# Shaping a minibinder against a glutamate-binding protein

The target is the substrate-binding protein of a glutamate ABC transporter from Streptomycetaceae, possibly a single domain of it. Its site centres on a helix with exposed leucines, bordered by aspartates and largely polar loops.

Target sequence: MPTPGGAMPSGTAMARIVKRGRLIVGVDQNTYLFGYRNSDTGQLDGLDIDLVREISRALFGRPDRVQFKTVPSARRIEILQRGQVDLVAHSMTITCERMEQVLFSSDYLDSGQRVLVTDSSPVKTLADLAGQKVCTAQGTTSLTELRRARPAVRPVAVADWTDCLLQLQLGDVAAVSTTDNVLAGLSAQDPATRITGPRFTYEPHGIAVSKSTPELVRFVNGVLAHLRASGALRALHERWLGPYGNFYPPAPRYRD

Starting minibinder, 64 residues: MTREEFREKLKKMYEERMSGLTEEQQKELKYNFNLLMFKFSFGKSEEDLFDQAERRLKKLEEEN

Predicted complex (target, then binder):
Amino acid sequence: MPTPGGAMPSGTAMARIVKRGRLIVGVDQNTYLFGYRNSDTGQLDGLDIDLVREISRALFGRPDRVQFKTVPSARRIEILQRGQVDLVAHSMTITCERMEQVLFSSDYLDSGQRVLVTDSSPVKTLADLAGQKVCTAQGTTSLTELRRARPAVRPVAVADWTDCLLQLQLGDVAAVSTTDNVLAGLSAQDPATRITGPRFTYEPHGIAVSKSTPELVRFVNGVLAHLRASGALRALHERWLGPYGNFYPPAPRYRD
Amino acid sequence: MTREEFREKLKKMYEERMSGLTEEQQKELKYNFNLLMFKFSFGKSEEDLFDQAERRLKKLEEEN
Repeated sequence: MPTPGGAMPSGTAMARIVKRGRLIVGVDQNTYLFGYRNSDTGQLDGLDIDLVREISRALFGRPDRVQFKTVPSARRIEILQRGQVDLVAHSMTITCERMEQVLFSSDYLDSGQRVLVTDSSPVKTLADLAGQKVCTAQGTTSLTELRRARPAVRPVAVADWTDCLLQLQLGDVAAVSTTDNVLAGLSAQDPATRITGPRFTYEPHGIAVSKSTPELVRFVNGVLAHLRASGALRALHERWLGPYGNFYPPAPRYRD
Repeated sequence: MTREEFREKLKKMYEERMSGLTEEQQKELKYNFNLLMFKFSFGKSEEDLFDQAERRLKKLEEEN
């Protein structure tokens, strides 16, 4: 139950966050449309960033009481478990394995793994990449899935998604593979690429919270429920994703 | 160097070699230019980014 700028129940993470005067969030800076450093303004922007601003509004009555800590995909769980951030909003797939380590909000985006190639490539599906190098990021469900691929591909794991796009531009890899919301951002950065093939996984995205603060994930779920009911979540999807495909906010699936 | 200094140096590097590229190759170079400007904001070494620029130019020139 959000109470902007008001009292939170004593002894809760929300009360401690309000007293501290800022929400501390682990985010991406390399994923265009979701969590990226806008090179014109120097500020973080994207769908994940706007969701965090809405959580700040619910806690403080204003969207700008956030300290962003940029973190690579591989360190998202670690930074949360070490108490360095209150939550992580980082295009993070909800999995049973990850739920053993952290709590997740309801999903705010459903995605699936696909393939990005150059326009000139003959590749239609993952199977066409047998034996070829396919770029993805360390610490992701996408890397795990590529290691299981049949016929086998040769995964190349990098720290940042834009390193995959550079390698694709240089011909060092035949494709990039990750969730299609991330691929949409890469394709927007290089219009001479295309997303191809069907989704071969189901990848709901949620906001991660420490297991020590279950009331915080319930608070975040309340914010997401409000954004759904008011149409604001759909508006965020249209703002960031509307030019690049048919992404729609999912019906909520609660995991608290 | 500053972002503006980096932009101008990269722009000049590309302009000096653009005439040998097809119209489609020039579009691809522009996409690469924009990606390198995006990566500059992450503290990537200027030497590494110029190396990537040179590799991209050579790749496109070899296609002709």

The binder's second helix lies across target Thr162, Leu165 and Leu166, while its third reaches target Gln169 and Leu170. All structures and binding changes described here are computational predictions, not experimental observations. Each variant is made from the running best, initially the starting design, and compared with it.

## Y31H, L35F and F42N

In binder helix 2, Tyr31 rests on the target's Asp190–Ala192 loop, Leu35 on its central helix, and Phe42 on its Gln29, Asn30 and Arg37. Replacing all three is expected to reduce affinity. The variant cannot be placed reliably on the target, so contacts offer no explanation.

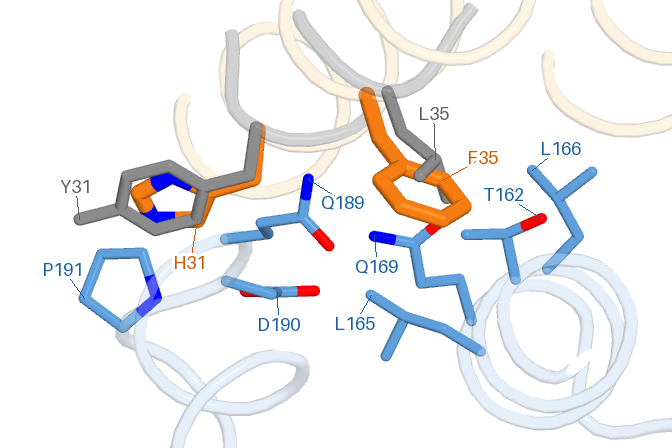
L35F and Y31H near target Leu165, Leu166 and Pro191, with old side chains gray, new ones orange and target residues blue. Each close-up shows one of several predicted models, with close polar atoms joined by dashes; the discussion ignores those that don't recur across predictions.

## R56Y

Arg56, in binder helix 3, lies against target Gln169 and Leu170 and hydrogen-bonds to the former's backbone. Tyrosine is far superior by the score, and this variant becomes the running best. The hydrogen bond goes, but the packing remains, and binder Lys59 now reaches target Gln169. An aromatic ring probably covers this partly nonpolar surface better than a flexible, charged chain.

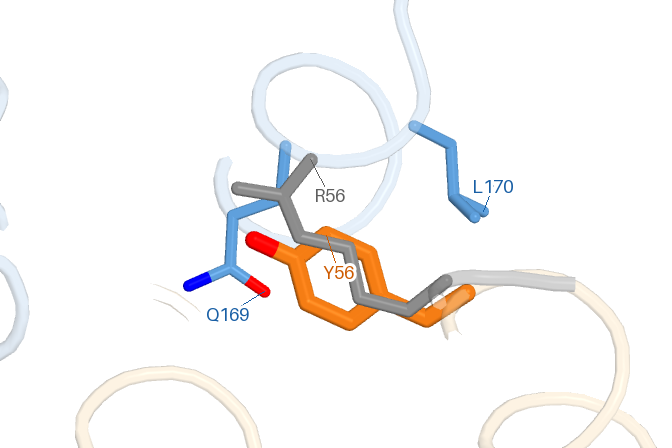
R56Y beside target Gln169 and Leu170.

## K39R, Q52H and K59M

Binder Lys39, in helix 2, forms a salt bridge with target Asp163. In helix 3, Gln52 touches target Leu166, and Lys59 touches target Gln169 and Leu170. The mutations leave predicted affinity about the same and are not kept. Arg39 adds a bridge to target Asp160 and His52 reaches target Leu170, but losses around target Ser39 may offset these gains.

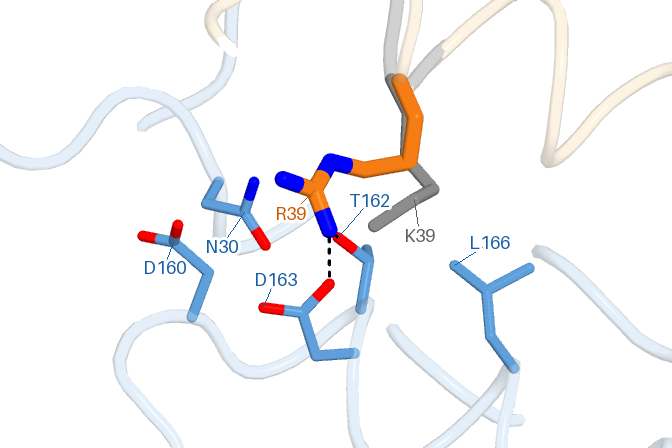
K39R with target Asp160, Thr162 and Asp163.

## F38Y

Phe38, in binder helix 2, nestles among target residues including Asn30, Tyr36 and Thr162. Tyrosine is about level by the score, so phenylalanine stays. The new hydroxyl bonds to the backbone of target Gln29 and Arg37, perhaps only repaying the cost of removing it from water.

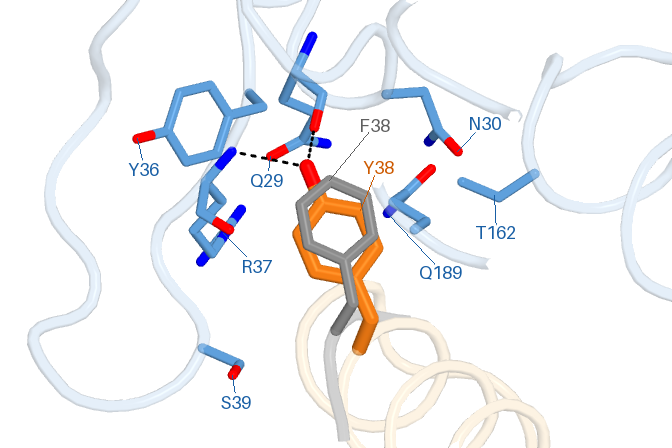
F38Y among target Gln29, Tyr36, Arg37 and Thr162.

## Y31D, K44Q and K59I

Binder Tyr31 covers the target's Pro191 loop, and binder Lys59 meets target Gln169 and Leu170. Lys44, in a binder loop, pairs with target Asp160 and Asp163. Together the mutations are expected to reduce affinity greatly, and no dependable pose emerges. Losing ring packing, losing salt bridges or bringing a carboxylate near target Asp190 could each contribute.

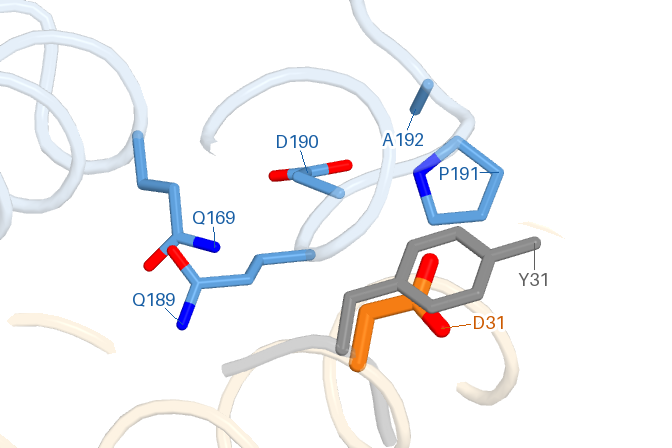
Y31D overlaid on the earlier design's pose, near target Asp190, Pro191 and Ala192.

## N32E and K44Q

Asn32, in binder helix 2, hydrogen-bonds to target Gln169, while binder Lys44 engages the aspartates. This variant is far inferior by the score, and its placement is uncertain. Both mutations make the binder more negative, which plausibly suits an acidic site poorly.

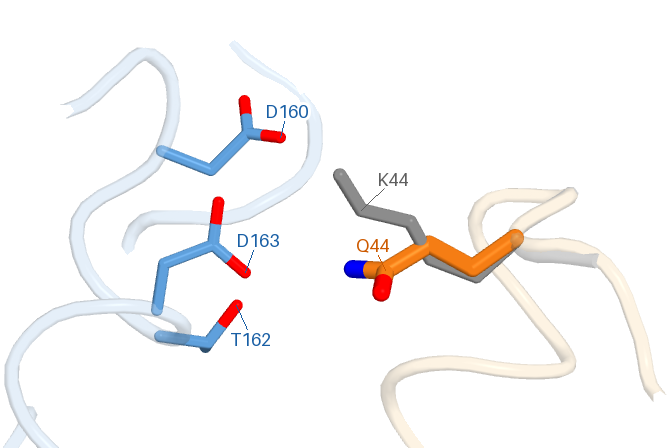
K44Q superimposed on the earlier pose, beside target Asp160 and Asp163.

## R3N, F38L and K44N

Arg3, in binder helix 1, bonds to target Ser39 and Asp40. Binder Phe38 meets target Tyr36, and binder Lys44 bridges to the aspartates. A large reduction in affinity is expected. Asn3 and Leu38 only graze the target and Asn44 holds no lasting contact, so the loss may have several sources.

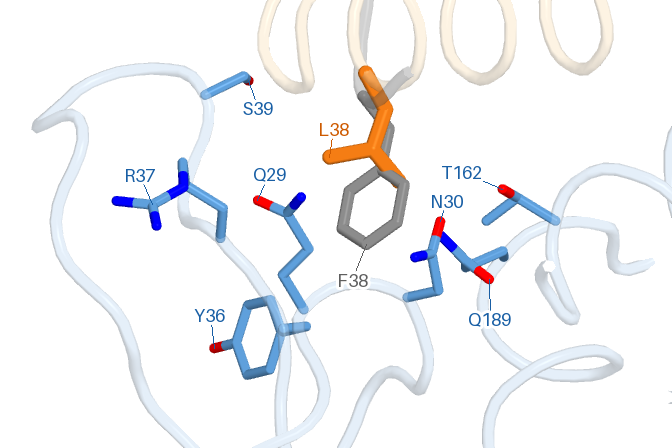
F38L with target Tyr36, Arg37, Thr162 and Gln189.

## R3D, S41D and F42N

Binder Arg3 contacts target Ser39 and Asp40. Late in helix 2, Ser41 bonds to the backbone of target Arg37, and Phe42 leans on target Gln29 and Asn30. The variant is superior by the score, and all three mutations are carried forward.

Asp3 and Asp41 make little or no contact, while Asn42 keeps the ring's partners. Binder Leu36 and Lys39 gain packing against target Leu166. Loosening the edge may let the centre settle, though no single mutation can be credited.

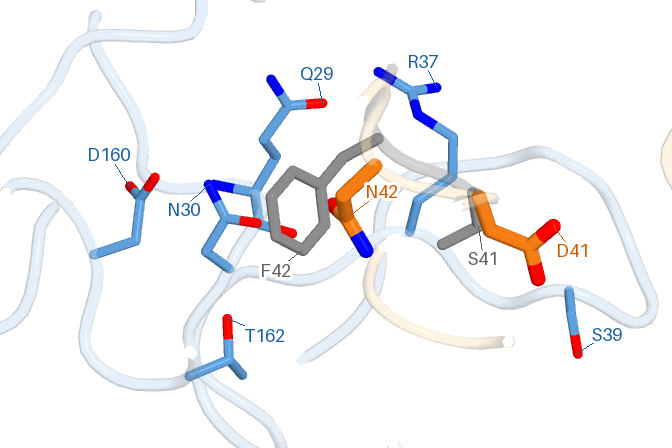
F42N and S41D near target Gln29, Asn30, Arg37 and Ser39.

## Y31N, L35F and N42F

Binder Tyr31 sits on the target's Pro191 loop, Leu35 on its central helix, and Asn42 on its Gln29 and Asn30. This combination is expected to reduce affinity sharply. No trustworthy pose results, but the earlier loss on changing positions 31 and 35 suggests that at least one is sensitive.

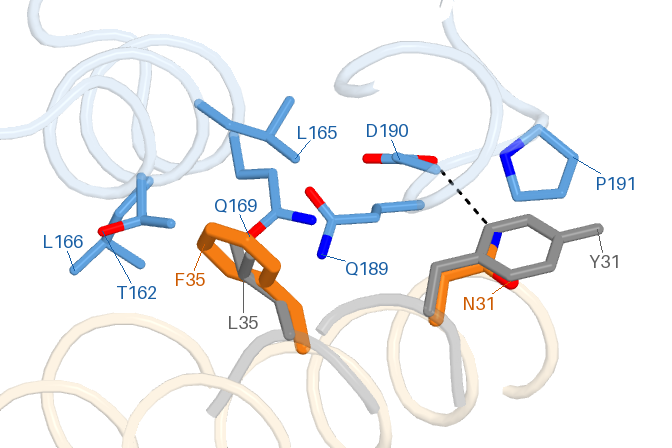
L35F and Y31N with target Leu165, Leu166, Asp190 and Pro191.

## N42S, Q52V and K59N

Binder Asn42 touches target Gln29 and Asn30, while binder Gln52 and Lys59 touch target Leu166 and Leu170, respectively. Predicted affinity hardly moves, and the running best stands. Ser42 and Asn59 form hydrogen bonds and Val52 preserves the packing, suggesting that these positions accept varied chemistry.

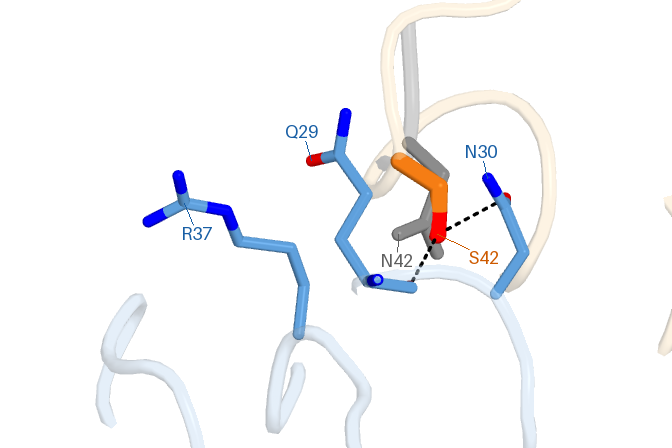
N42S beside target Gln29 and Asn30.

## K39L, K44N and R55E

Binder Lys39 and Lys44 both pair with target Asp163. Arg55, in binder helix 3, pairs with target Asp172 and lies on target Leu170. By the score, the triple mutant is far inferior. It has no reliable pose, possibly because removing two positive charges and reversing another spoils the match to the aspartates.

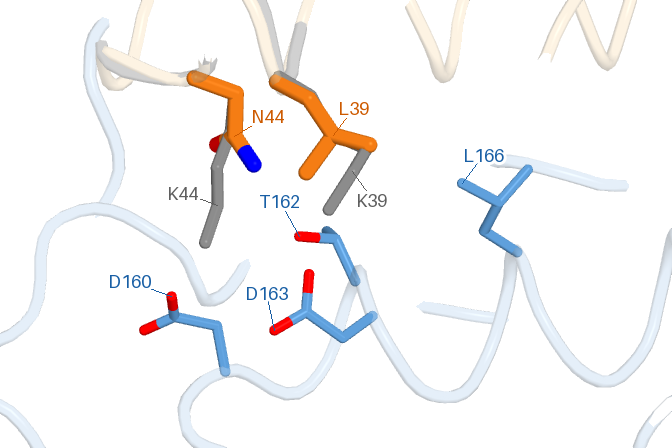
K39L and K44N laid onto the earlier pose, near target Asp160 and Asp163.

## F38L and Y56F

Binder Phe38 contacts target Asn30, Tyr36 and Thr162, and binder Tyr56 covers target Gln169 and Leu170. The pair of mutations is expected to reduce affinity. Phe56 retains its partners whereas Leu38 merely brushes the surface, making the missing ring at 38 the likelier cause.

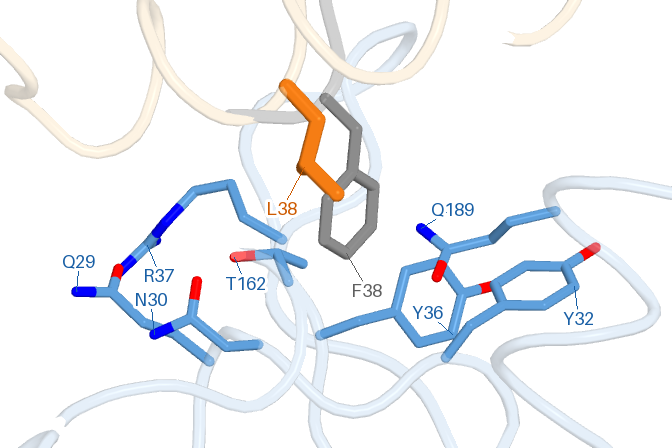
F38L among target Asn30, Tyr36 and Thr162.

## L35Y and K44R

Binder Leu35 fits against target Thr162, Leu165 and Leu166, and binder Lys44 bridges target Asp160 and Asp163. The result is markedly inferior by the score. Tyr35 adds a backbone hydrogen bond at target Thr162 and reaches target Gln189, while Arg44 loses target Asp160. Crowding by the larger ring is possible, but the contacts do not clearly explain so large a loss.

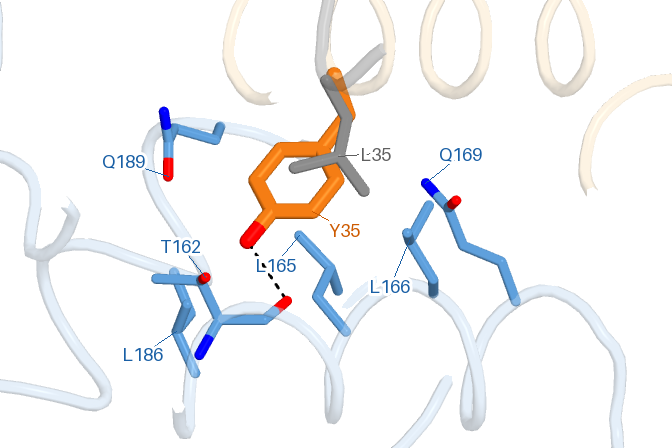
L35Y against target Thr162, Leu165, Leu166 and Gln189.

## D41E and R55I

Binder Asp41 skims target Arg37 and Ser39, while binder Arg55 engages target Leu170 and Asp172. These mutations are expected to reduce affinity substantially. Glu41 gains a hydrogen bond to target Ser39, but Ile55 gives up the salt bridge and most of the packing, which probably matters more.

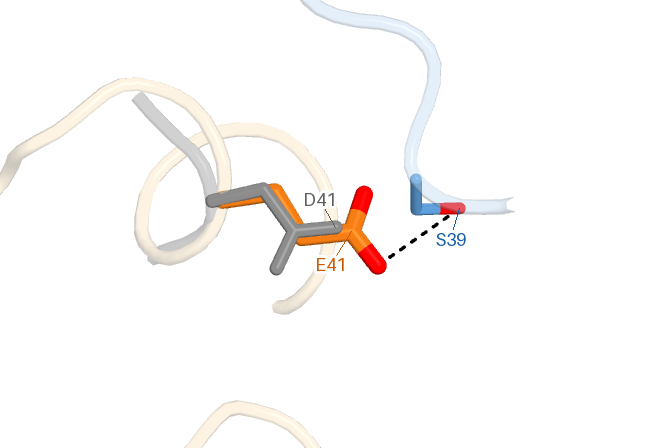
D41E beside target Ser39.

## E28R and D48F

Glu28, in binder helix 2, scarcely reaches target Ala192, and Asp48, in helix 3, has no consistent partner. The variant is expected to enhance affinity and becomes the running best. Arg28 now rests on target Ala192, and Phe48 on target Leu166. Added packing and less negative charge could both help, although neither mutation is tested alone.

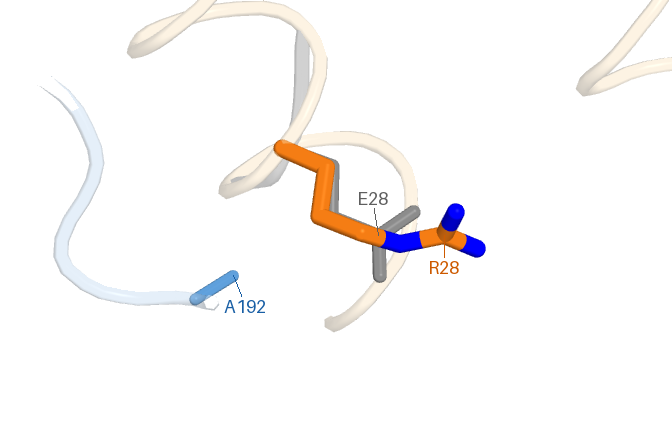
E28R next to target Ala192.

## K39L

Binder Lys39 hydrogen-bonds to target Thr162, pairs with target Asp163 and touches target Leu166. Leucine is roughly equal by the score and is not adopted. It still packs against target Thr162 and Leu166, so nonpolar contact may compensate for the lost bonds. This hints that the earlier loss with K39L owes more to K44N or R55E, though the background differs.

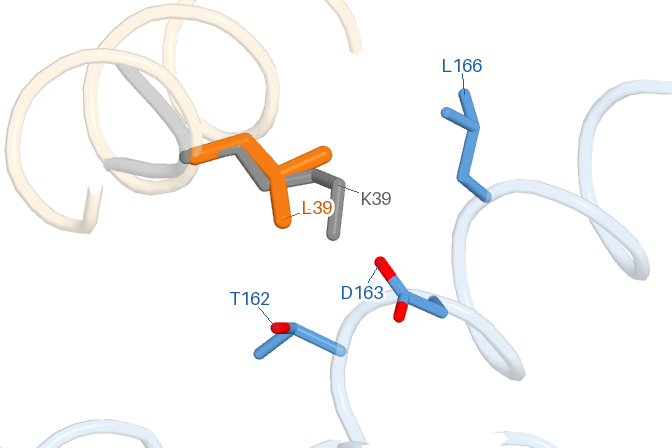
K39L with target Thr162, Asp163 and Leu166.

## N42Q

Binder Asn42 lies against target Gln29 and Asn30. Lengthening it leaves expected affinity essentially unchanged, so asparagine remains. Gln42 adds a hydrogen bond to the backbone of target Gln29, which may offer little advantage over bonding to water.

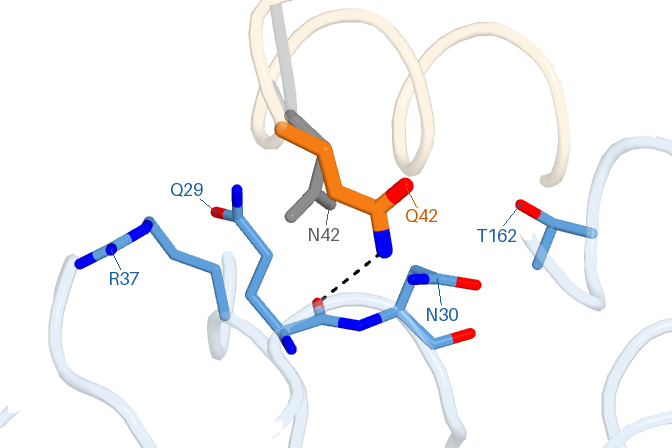
N42Q near target Gln29 and Asn30.

## What the target wants from a binder

The best design overall carries R3D, E28R, S41D, F42N, D48F and R56Y. It is far superior to the start by the score, and its interface is predicted with confidence.

Final sequence: MTDEEFREKLKKMYEERMSGLTEEQQKRLKYNFNLLMFKFDNGKSEEFLFDQAERYLKKLEEEN

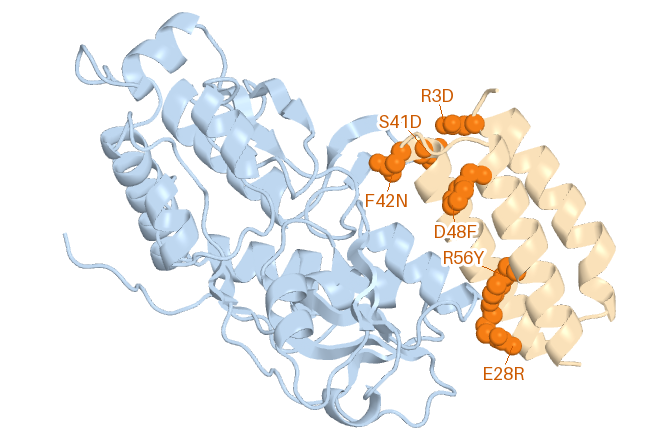
The final complex, with the target pale blue, the binder pale orange and side chains that differ from the start as orange spheres.

The predictions favor nonpolar coverage of the target's central helix by binder Leu35, Leu36, Phe48 and Tyr56, with the clearest evidence for Tyr56. They also favor flanking rings: binder Tyr31 on the target's Pro191 loop, and phenylalanine or tyrosine at binder position 38 against target Tyr36.

Around this core, the preferred designs keep positive charge, with binder Lys44 facing target Asp163 and binder Arg55 facing target Asp172. Binder positions 39, 42, 52 and 59 appear more tolerant, and extra hydrogen bonds alone bring little predicted benefit.

The predictions argue against replacing binder Tyr31, Lys44 or Arg55, putting a ring at position 35, or using leucine at 38. Each of these cautions rests on combined mutations, so the individual costs remain uncertain.